Scientist: The target is the ribonuclease VapC from Bacteroidota: MDGSRLLVDTNIILYALKGDNALTDLIDGQELFISFVTRIELLSFPKIDAAGIELIERFLQQVPVVESSPVINADAIYLRRKSGLEVPDAIIAASARFLGVRLMTADKDFKKVEEELDLLLYTK

The starting design is a 65-residue minibinder: GPLTAREAEDLALEEALREFREERGLNEDYTEEDLDDPELKSKFFTKYLRQIAKYGKPFIDEIFS

Folding the sequences together gives this model.
Amino acid sequence: MDGSRLLVDTNIILYALKGDNALTDLIDGQELFISFVTRIELLSFPKIDAAGIELIERFLQQVPVVESSPVINADAIYLRRKSGLEVPDAIIAASARFLGVRLMTADKDFKKVEEELDLLLYTK
Amino acid sequence: GPLTAREAEDLALEEALREFREERGLNEDYTEEDLDDPELKSKFFTKYLRQIAKYGKPFIDEIFS
Repeated sequence: MDGSRLLVDTNIILYALKGDNALTDLIDGQELFISFVTRIELLSFPKIDAAGIELIERFLQQVPVVESSPVINADAIYLRRKSGLEVPDAIIAASARFLGVRLMTADKDFKKVEEELDLLLYTK
Repeated sequence: GPLTAREAEDLALEEALREFREERGLNEDYTEEDLDDPELKSKFFTKYLRQIAKYGKPFIDEIFS
């Protein structure tokens, strides 16, 4: 009952970082999580430099990261076999299922698993 | 003049804390160190993201250009 819990994928973080205030208004007040895959993606953009790494790492200290685990990896295997999701997306979906929380994403590929989890698709 | 990444981060954190305190009825004794509660830390994150988008804009634009 206390506040909604929400796992956000990489594109949601990117929209927020680019100043999408409608999006940040929508998620404000919710308990937010990210997958370890999202951490990897945010820190590995080709043009990222030392200043960008410092900035992103600092704000990531403020959000719980769902780490890799045998349970999550097994579930990602199941989801990929069932739906054809690419591996990063399958891990993100499995992370949301592990926590029992809604997945928010702008990536329509996640409709492939909409019957397997609580999906919130964000359109800009 | 232009902010360094650290200055942008510090300003964003400071402003996000001010907004978070105001919204939740917390006094100025509440600091970043009190954000060790995972639930509160998670709820704070949105405010920090918004302020990073503001103060860190040049660095964000460089990454995603």

Where do they meet?

Colleague: The binder's second helix lies along a hydrophobic patch that includes the target's Leu17, Leu55 and Phe59, bordered by acidic Asp25, Asp28 and Glu31. Its first helix reaches the target's Ala51, Glu54 and Arg58. All structures and outcomes here come from a prediction model, so real binding may differ. Each design is compared with the reference, the best design so far.

Scientist: What does Ala5Gly do? That binder alanine rests against the target's Ala51.

Colleague: Predicted affinity is lower. Glycine makes no steady contact, and the binder's Phe59 also loses the target's Ala51. The methyl group probably helps both packing and helix stability.

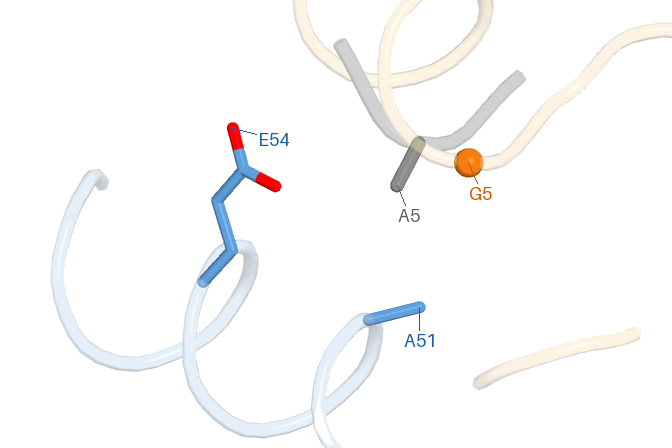
Ala5Gly beside the target's Ala51 and Glu54, with the old side chain gray, the new one orange and target residues blue. Throughout, dashed lines are the polar contacts of just the one model drawn; a bond that most other predictions lack is treated as absent in the text.

Scientist: The binder's Lys47 forms a salt bridge with the target's Asp28. What about Lys47Arg?

Colleague: Predicted affinity is about the same. Arginine keeps the bridge, so either positive side chain seems to serve. The starting design remains the reference.

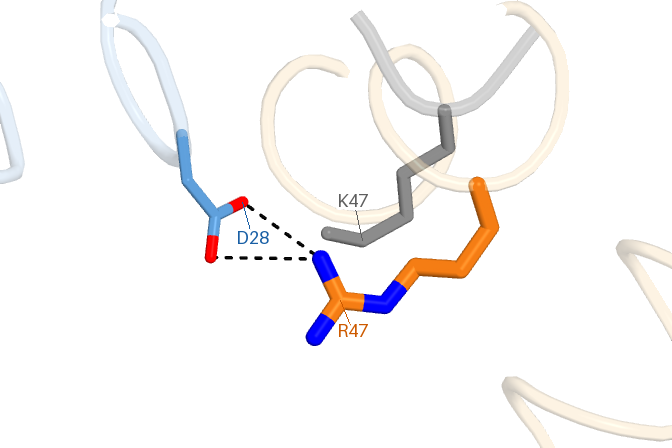
Lys47Arg with the target's Asp28.

Scientist: And Arg50Asn? The arginine hydrogen-bonds to the target's Thr24 and Asn21 backbone, and pairs with Asp25.

Colleague: That is computed to be unfavorable. Asparagine still bonds to Thr24 but loses the other partners, probably because it is short and uncharged.

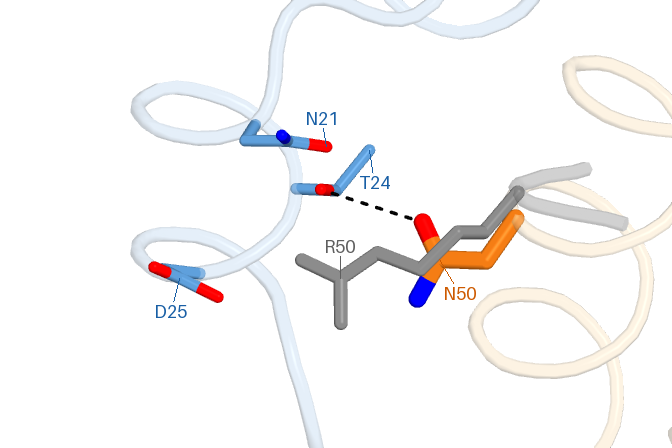
Arg50Asn with the target's Asn21, Thr24 and Asp25.

Scientist: The binder's Ser42 touches the target's Glu31 and Pro64 and hydrogen-bonds to its Leu32 backbone. How does Ser42Ala fare?

Colleague: Predicted affinity is higher, and this becomes the reference. Alanine sits against the target's Gly29 and Gln30 instead. The binder's Lys43 gains a salt bridge with the target's Asp28, while binder Glu39 leaves the like-charged target Glu31. That better charge arrangement may outweigh the lost hydrogen bond.

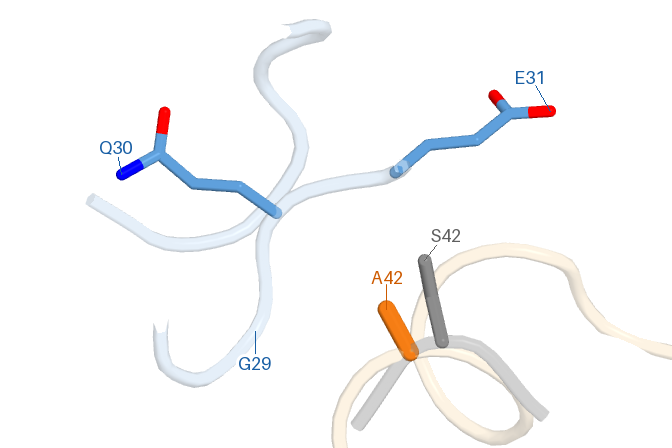
Ser42Ala, with the old binder laid onto the new pose, beside the target's Gly29, Gln30 and Glu31.

Scientist: What happens with Phe45Asp? This binder ring contacts the target's Leu32, Phe59, Gln62 and Val63.

Colleague: Predicted affinity hardly changes, although aspartate only grazes Phe59 and Gln62. The binder's Tyr48 and Leu49 gain contacts that might compensate, but the contacts don't really explain the tolerance. Phenylalanine stays.

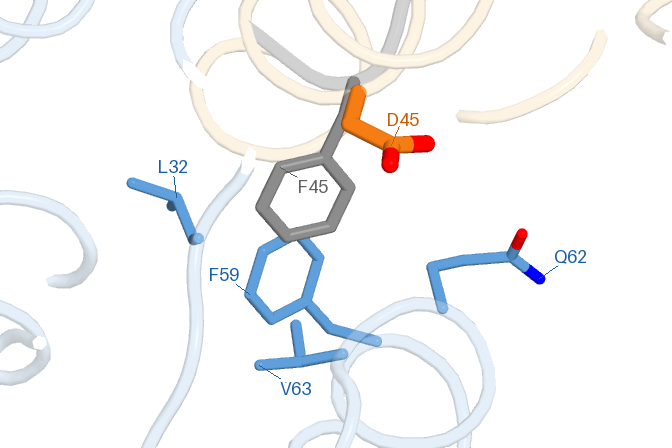
Phe45Asp with the target's Leu32, Phe59, Gln62 and Val63.

Scientist: Take Arg50Lys/Phe64Leu. The arginine holds the target's Asn21, Thr24 and Asp25, and the phenylalanine lies against its Leu14, Lys18 and Phe45.

Colleague: The pair is computed to be unfavorable. Leucine keeps those neighbors, whereas lysine only brushes Thr24. Losing arginine's polar network would fit the asparagine result, but the smaller leucine could also contribute.

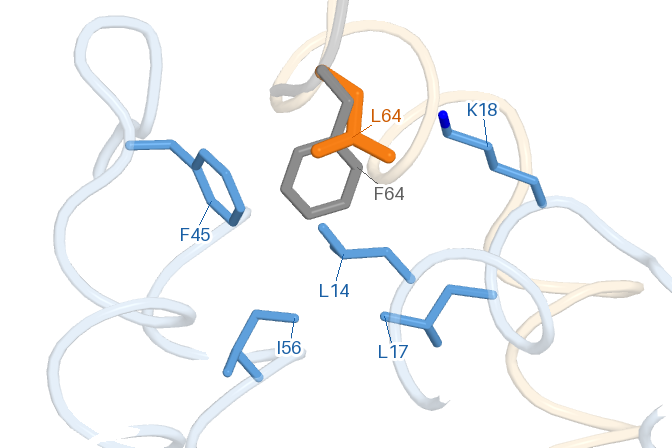
Phe64Leu with the target's Leu14, Leu17, Lys18, Phe45 and Ile56.

Scientist: The binder's Ile63 nestles against the target's Phe45, Ile48 and Gly52. What about Ile63Gln?

Colleague: Predicted affinity is much lower. Glutamine keeps Gly52 and hydrogen-bonds to the target's Asp49, but gives up Phe45 and Ile48. Polar bonds apparently cannot repay that lost hydrophobic packing.

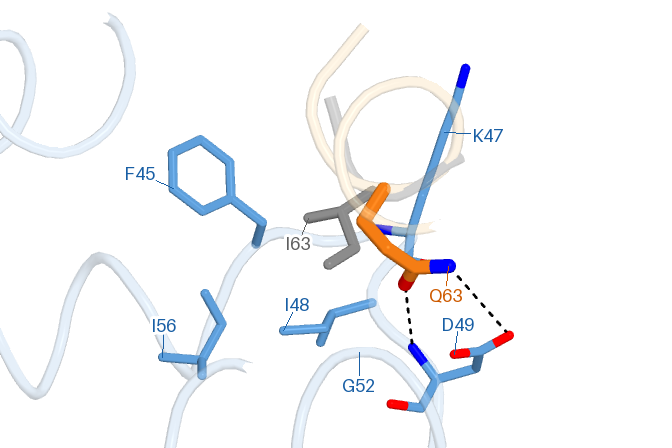
Ile63Gln with the target's Phe45, Lys47, Ile48, Asp49, Gly52 and Ile56.

Scientist: And Ala53Gly, where the binder's methyl group meets the target's Leu17?

Colleague: It is computed to be strongly unfavorable. Glycine scarcely reaches the target's Ala16 and Leu17. It likely leaves a gap and loosens the binder's main interface helix.

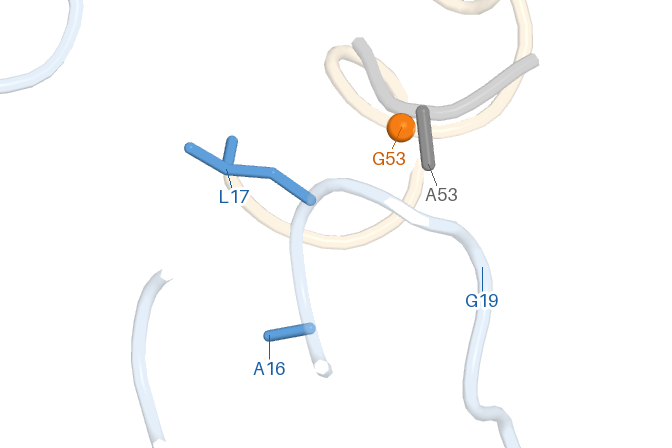
Ala53Gly with the target's Ala16, Leu17 and Gly19.

Scientist: The binder's Leu13 just skims the target's Arg58. Does Leu13Gln matter?

Colleague: Predicted affinity is essentially unchanged. Glutamine makes only glancing contact with the target's Arg58 and Gln62, so little seems gained or lost. The substitution isn't kept.

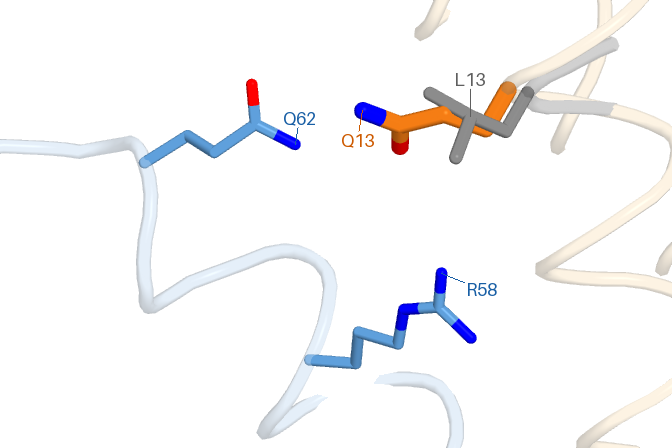
Leu13Gln with the target's Arg58 and Gln62.

Scientist: What about Tyr48Trp? In the reference, that tyrosine leans on the target's Phe59.

Colleague: The substitution is computed to be neutral. Tryptophan also reaches the target's Arg58 and Gln62, so there seems to be room for a larger ring but no reward. Tyrosine stays.

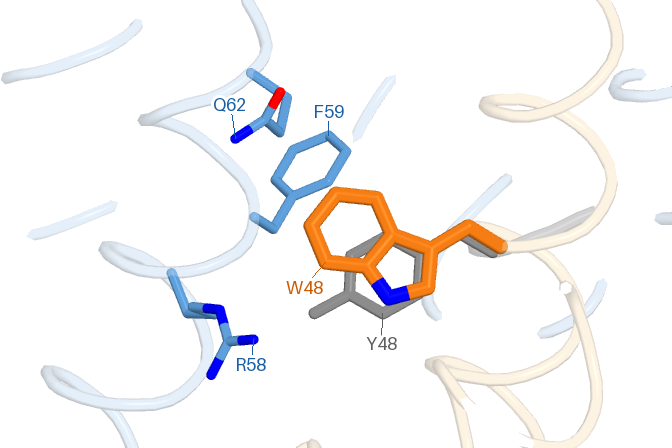
Tyr48Trp with the target's Arg58, Phe59 and Gln62.

Scientist: The binder's Ile60 contacts the target's Leu17 and Leu55. How does Ile60Leu compare?

Colleague: Predicted affinity is similar. Leucine meets the same partners, as suits a hydrophobic side chain of equal size. The reference still carries only Ser42Ala.

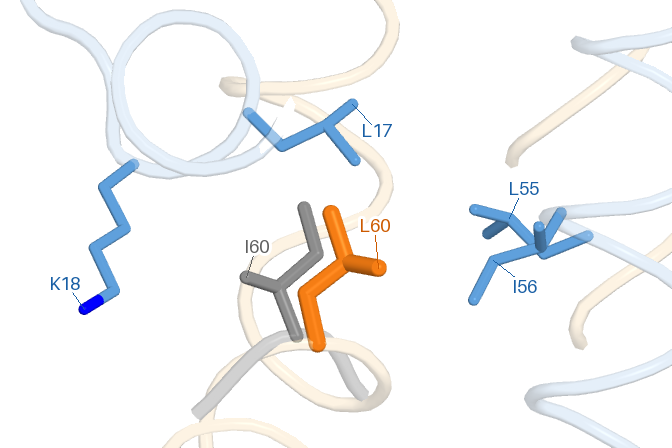
Ile60Leu with the target's Leu17, Lys18, Leu55 and Ile56.

Scientist: And Ile52Phe? The isoleucine there touches the target's Leu55.

Colleague: That is computed to be favorable, and it joins Ser42Ala in the reference. The ring spans the target's Leu17, Leu55 and Phe59. Filling this hydrophobic patch more fully probably outweighs the loss of the salt bridge between binder Asp10 and target Arg58.

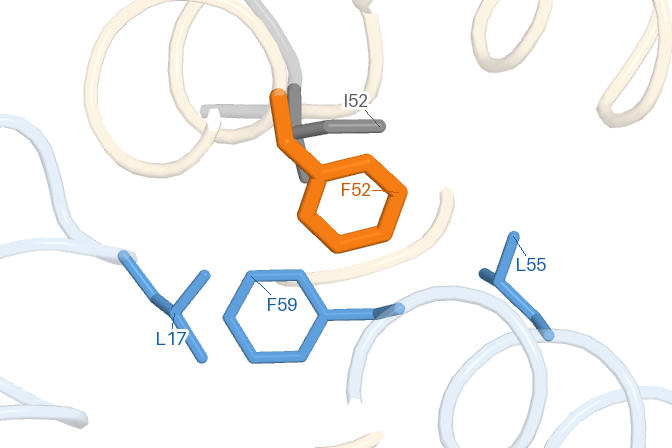
Ile52Phe with the target's Leu17, Leu55 and Phe59.

Scientist: What does Leu13Lys/Ile60Leu do? Leu13 now grazes the target's Gln62, and Ile60 touches its Leu17.

Colleague: Predicted affinity is higher, so both substitutions enter the reference. Lysine settles against Gln62, leucine reaches the target's Leu55 as well as Leu17, and the first helix shifts its contacts. Ile60Leu alone was neutral, but that was before Phe52 was present, so neither substitution can take sole credit.

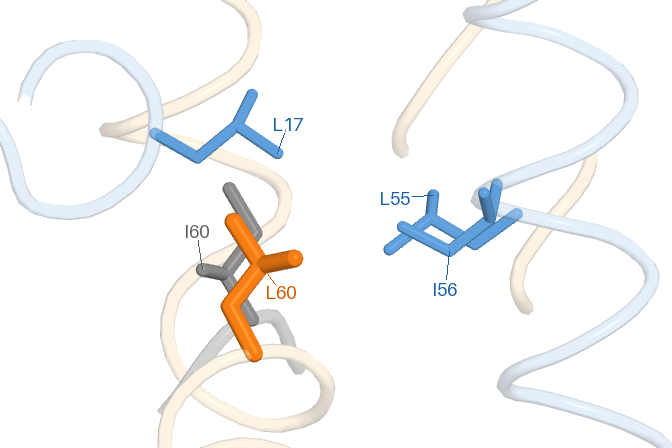
Ile60Leu with the target's Leu17, Leu55 and Ile56.

Scientist: The binder's Thr46 sits against the target's Thr24 and hydrogen-bonds to its Asp28. What about Thr46Phe?

Colleague: Predicted affinity is lower. The ring contacts the target's Ile27, Asp28, Gly29 and Leu32, but the hydrogen bond and the Thr24 contact disappear. A small polar residue seems better suited to this acidic edge.

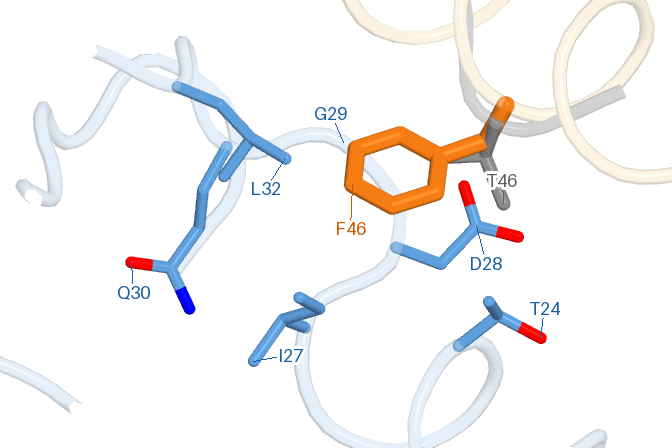
Thr46Phe with the target's Thr24, Ile27, Asp28, Gly29, Gln30 and Leu32.

Scientist: How about Glu62Trp? The binder's glutamate has only slight contact with the target's Lys47.

Colleague: It is computed to be unfavorable. Tryptophan lies against the target's Phe45, Lys47 and Ile48, yet the binder's Glu9 and Asp10 lose their salt bridges to the target's Arg58. The bulky ring may nudge the binder out of position.

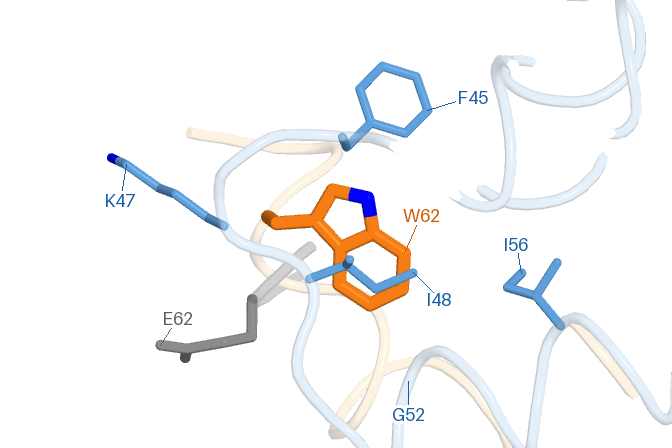
Glu62Trp with the target's Phe45, Lys47, Ile48, Gly52 and Ile56.

Scientist: Consider Tyr48Asn/Leu49Ile. The tyrosine touches the target's Phe59 and Gln62, and the leucine its Ala16, Thr24 and Phe59.

Colleague: Together they give lower predicted affinity. Asparagine hydrogen-bonds to Gln62 but leaves Phe59, while isoleucine loses Thr24. Thinner packing is a plausible cause, though the two effects can't be separated.

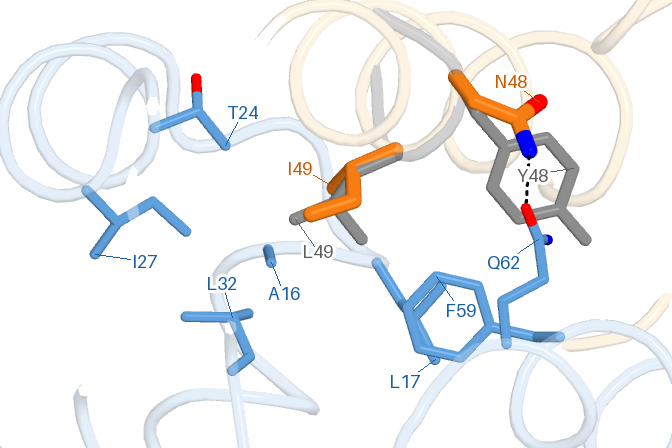
Tyr48Asn/Leu49Ile with the target's Ala16, Leu17, Thr24, Ile27, Leu32, Phe59 and Gln62.

Scientist: And Ala5Trp? That alanine now rests on the target's Glu54 and Leu55.

Colleague: The substitution is computed to be unfavorable. Tryptophan keeps both and adds the target's Arg58, while the binder's Arg6 moves from Arg58 to pair with Glu54. Those contacts don't explain the decline, but with glycine also unfavorable, alanine's size may simply fit best.

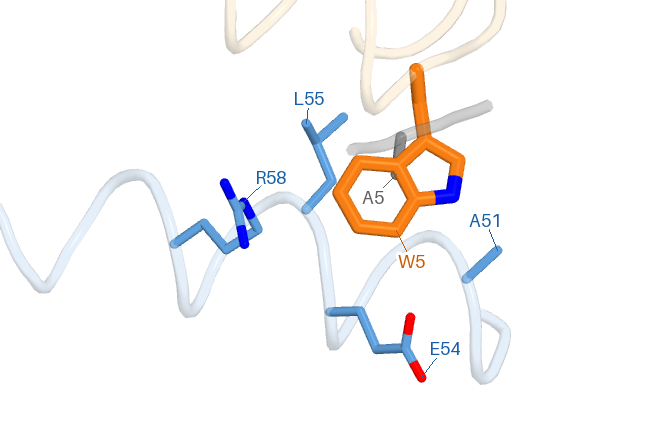
Ala5Trp with the target's Ala51, Glu54, Leu55 and Arg58.

Scientist: Which design comes out best overall?

Colleague: The one with Leu13Lys/Ser42Ala/Ile52Phe/Ile60Leu. Its predicted affinity is much higher than the starting design's, and its interface is modelled with confidence. Its sequence is: GPLTAREAEDLAKEEALREFREERGLNEDYTEEDLDDPELKAKFFTKYLRQFAKYGKPFLDEIFS

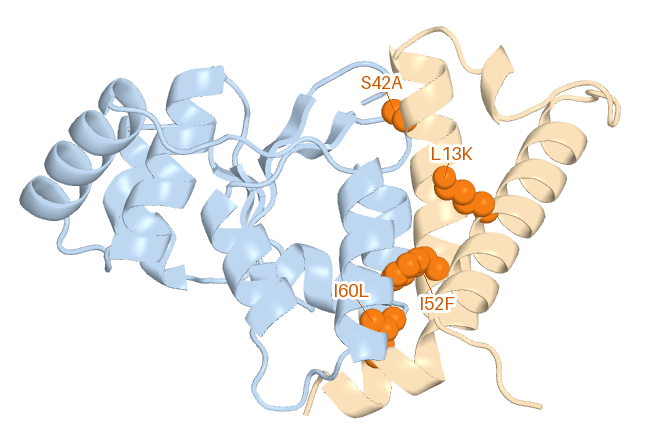
The whole final complex, with the target pale blue, the binder pale orange and side chains that differ from the start as orange spheres.

Scientist: So what does this target want from a binder?

Colleague: The predictions favor close hydrophobic packing along the second helix: Phe52 over the target's Leu17, Leu55 and Phe59, Ala53 against its Leu17, and Ile63 against its Phe45 and Ile48. Binder position 48 accepts tyrosine or tryptophan, and Leu49, Leu60 and Phe64 extend the packing. The binder's Phe45 looks important but tolerates aspartate.

At the acidic edge, they favor Arg50 reaching the target's Asn21, Thr24 and Asp25, Thr46 bonding to its Asp28, and Ala42, which appears to let Lys43 pair with Asp28 too. On the first helix, the best design has Ala5, Lys13 against the target's Gln62, and Glu9 and Asp10 facing its Arg58.

They argue against glycine at binder positions 5 and 53, a polar residue at 63, a shortened side chain at 50, and large rings at 5, 46 and 62, where extra contact comes with lower predicted affinity.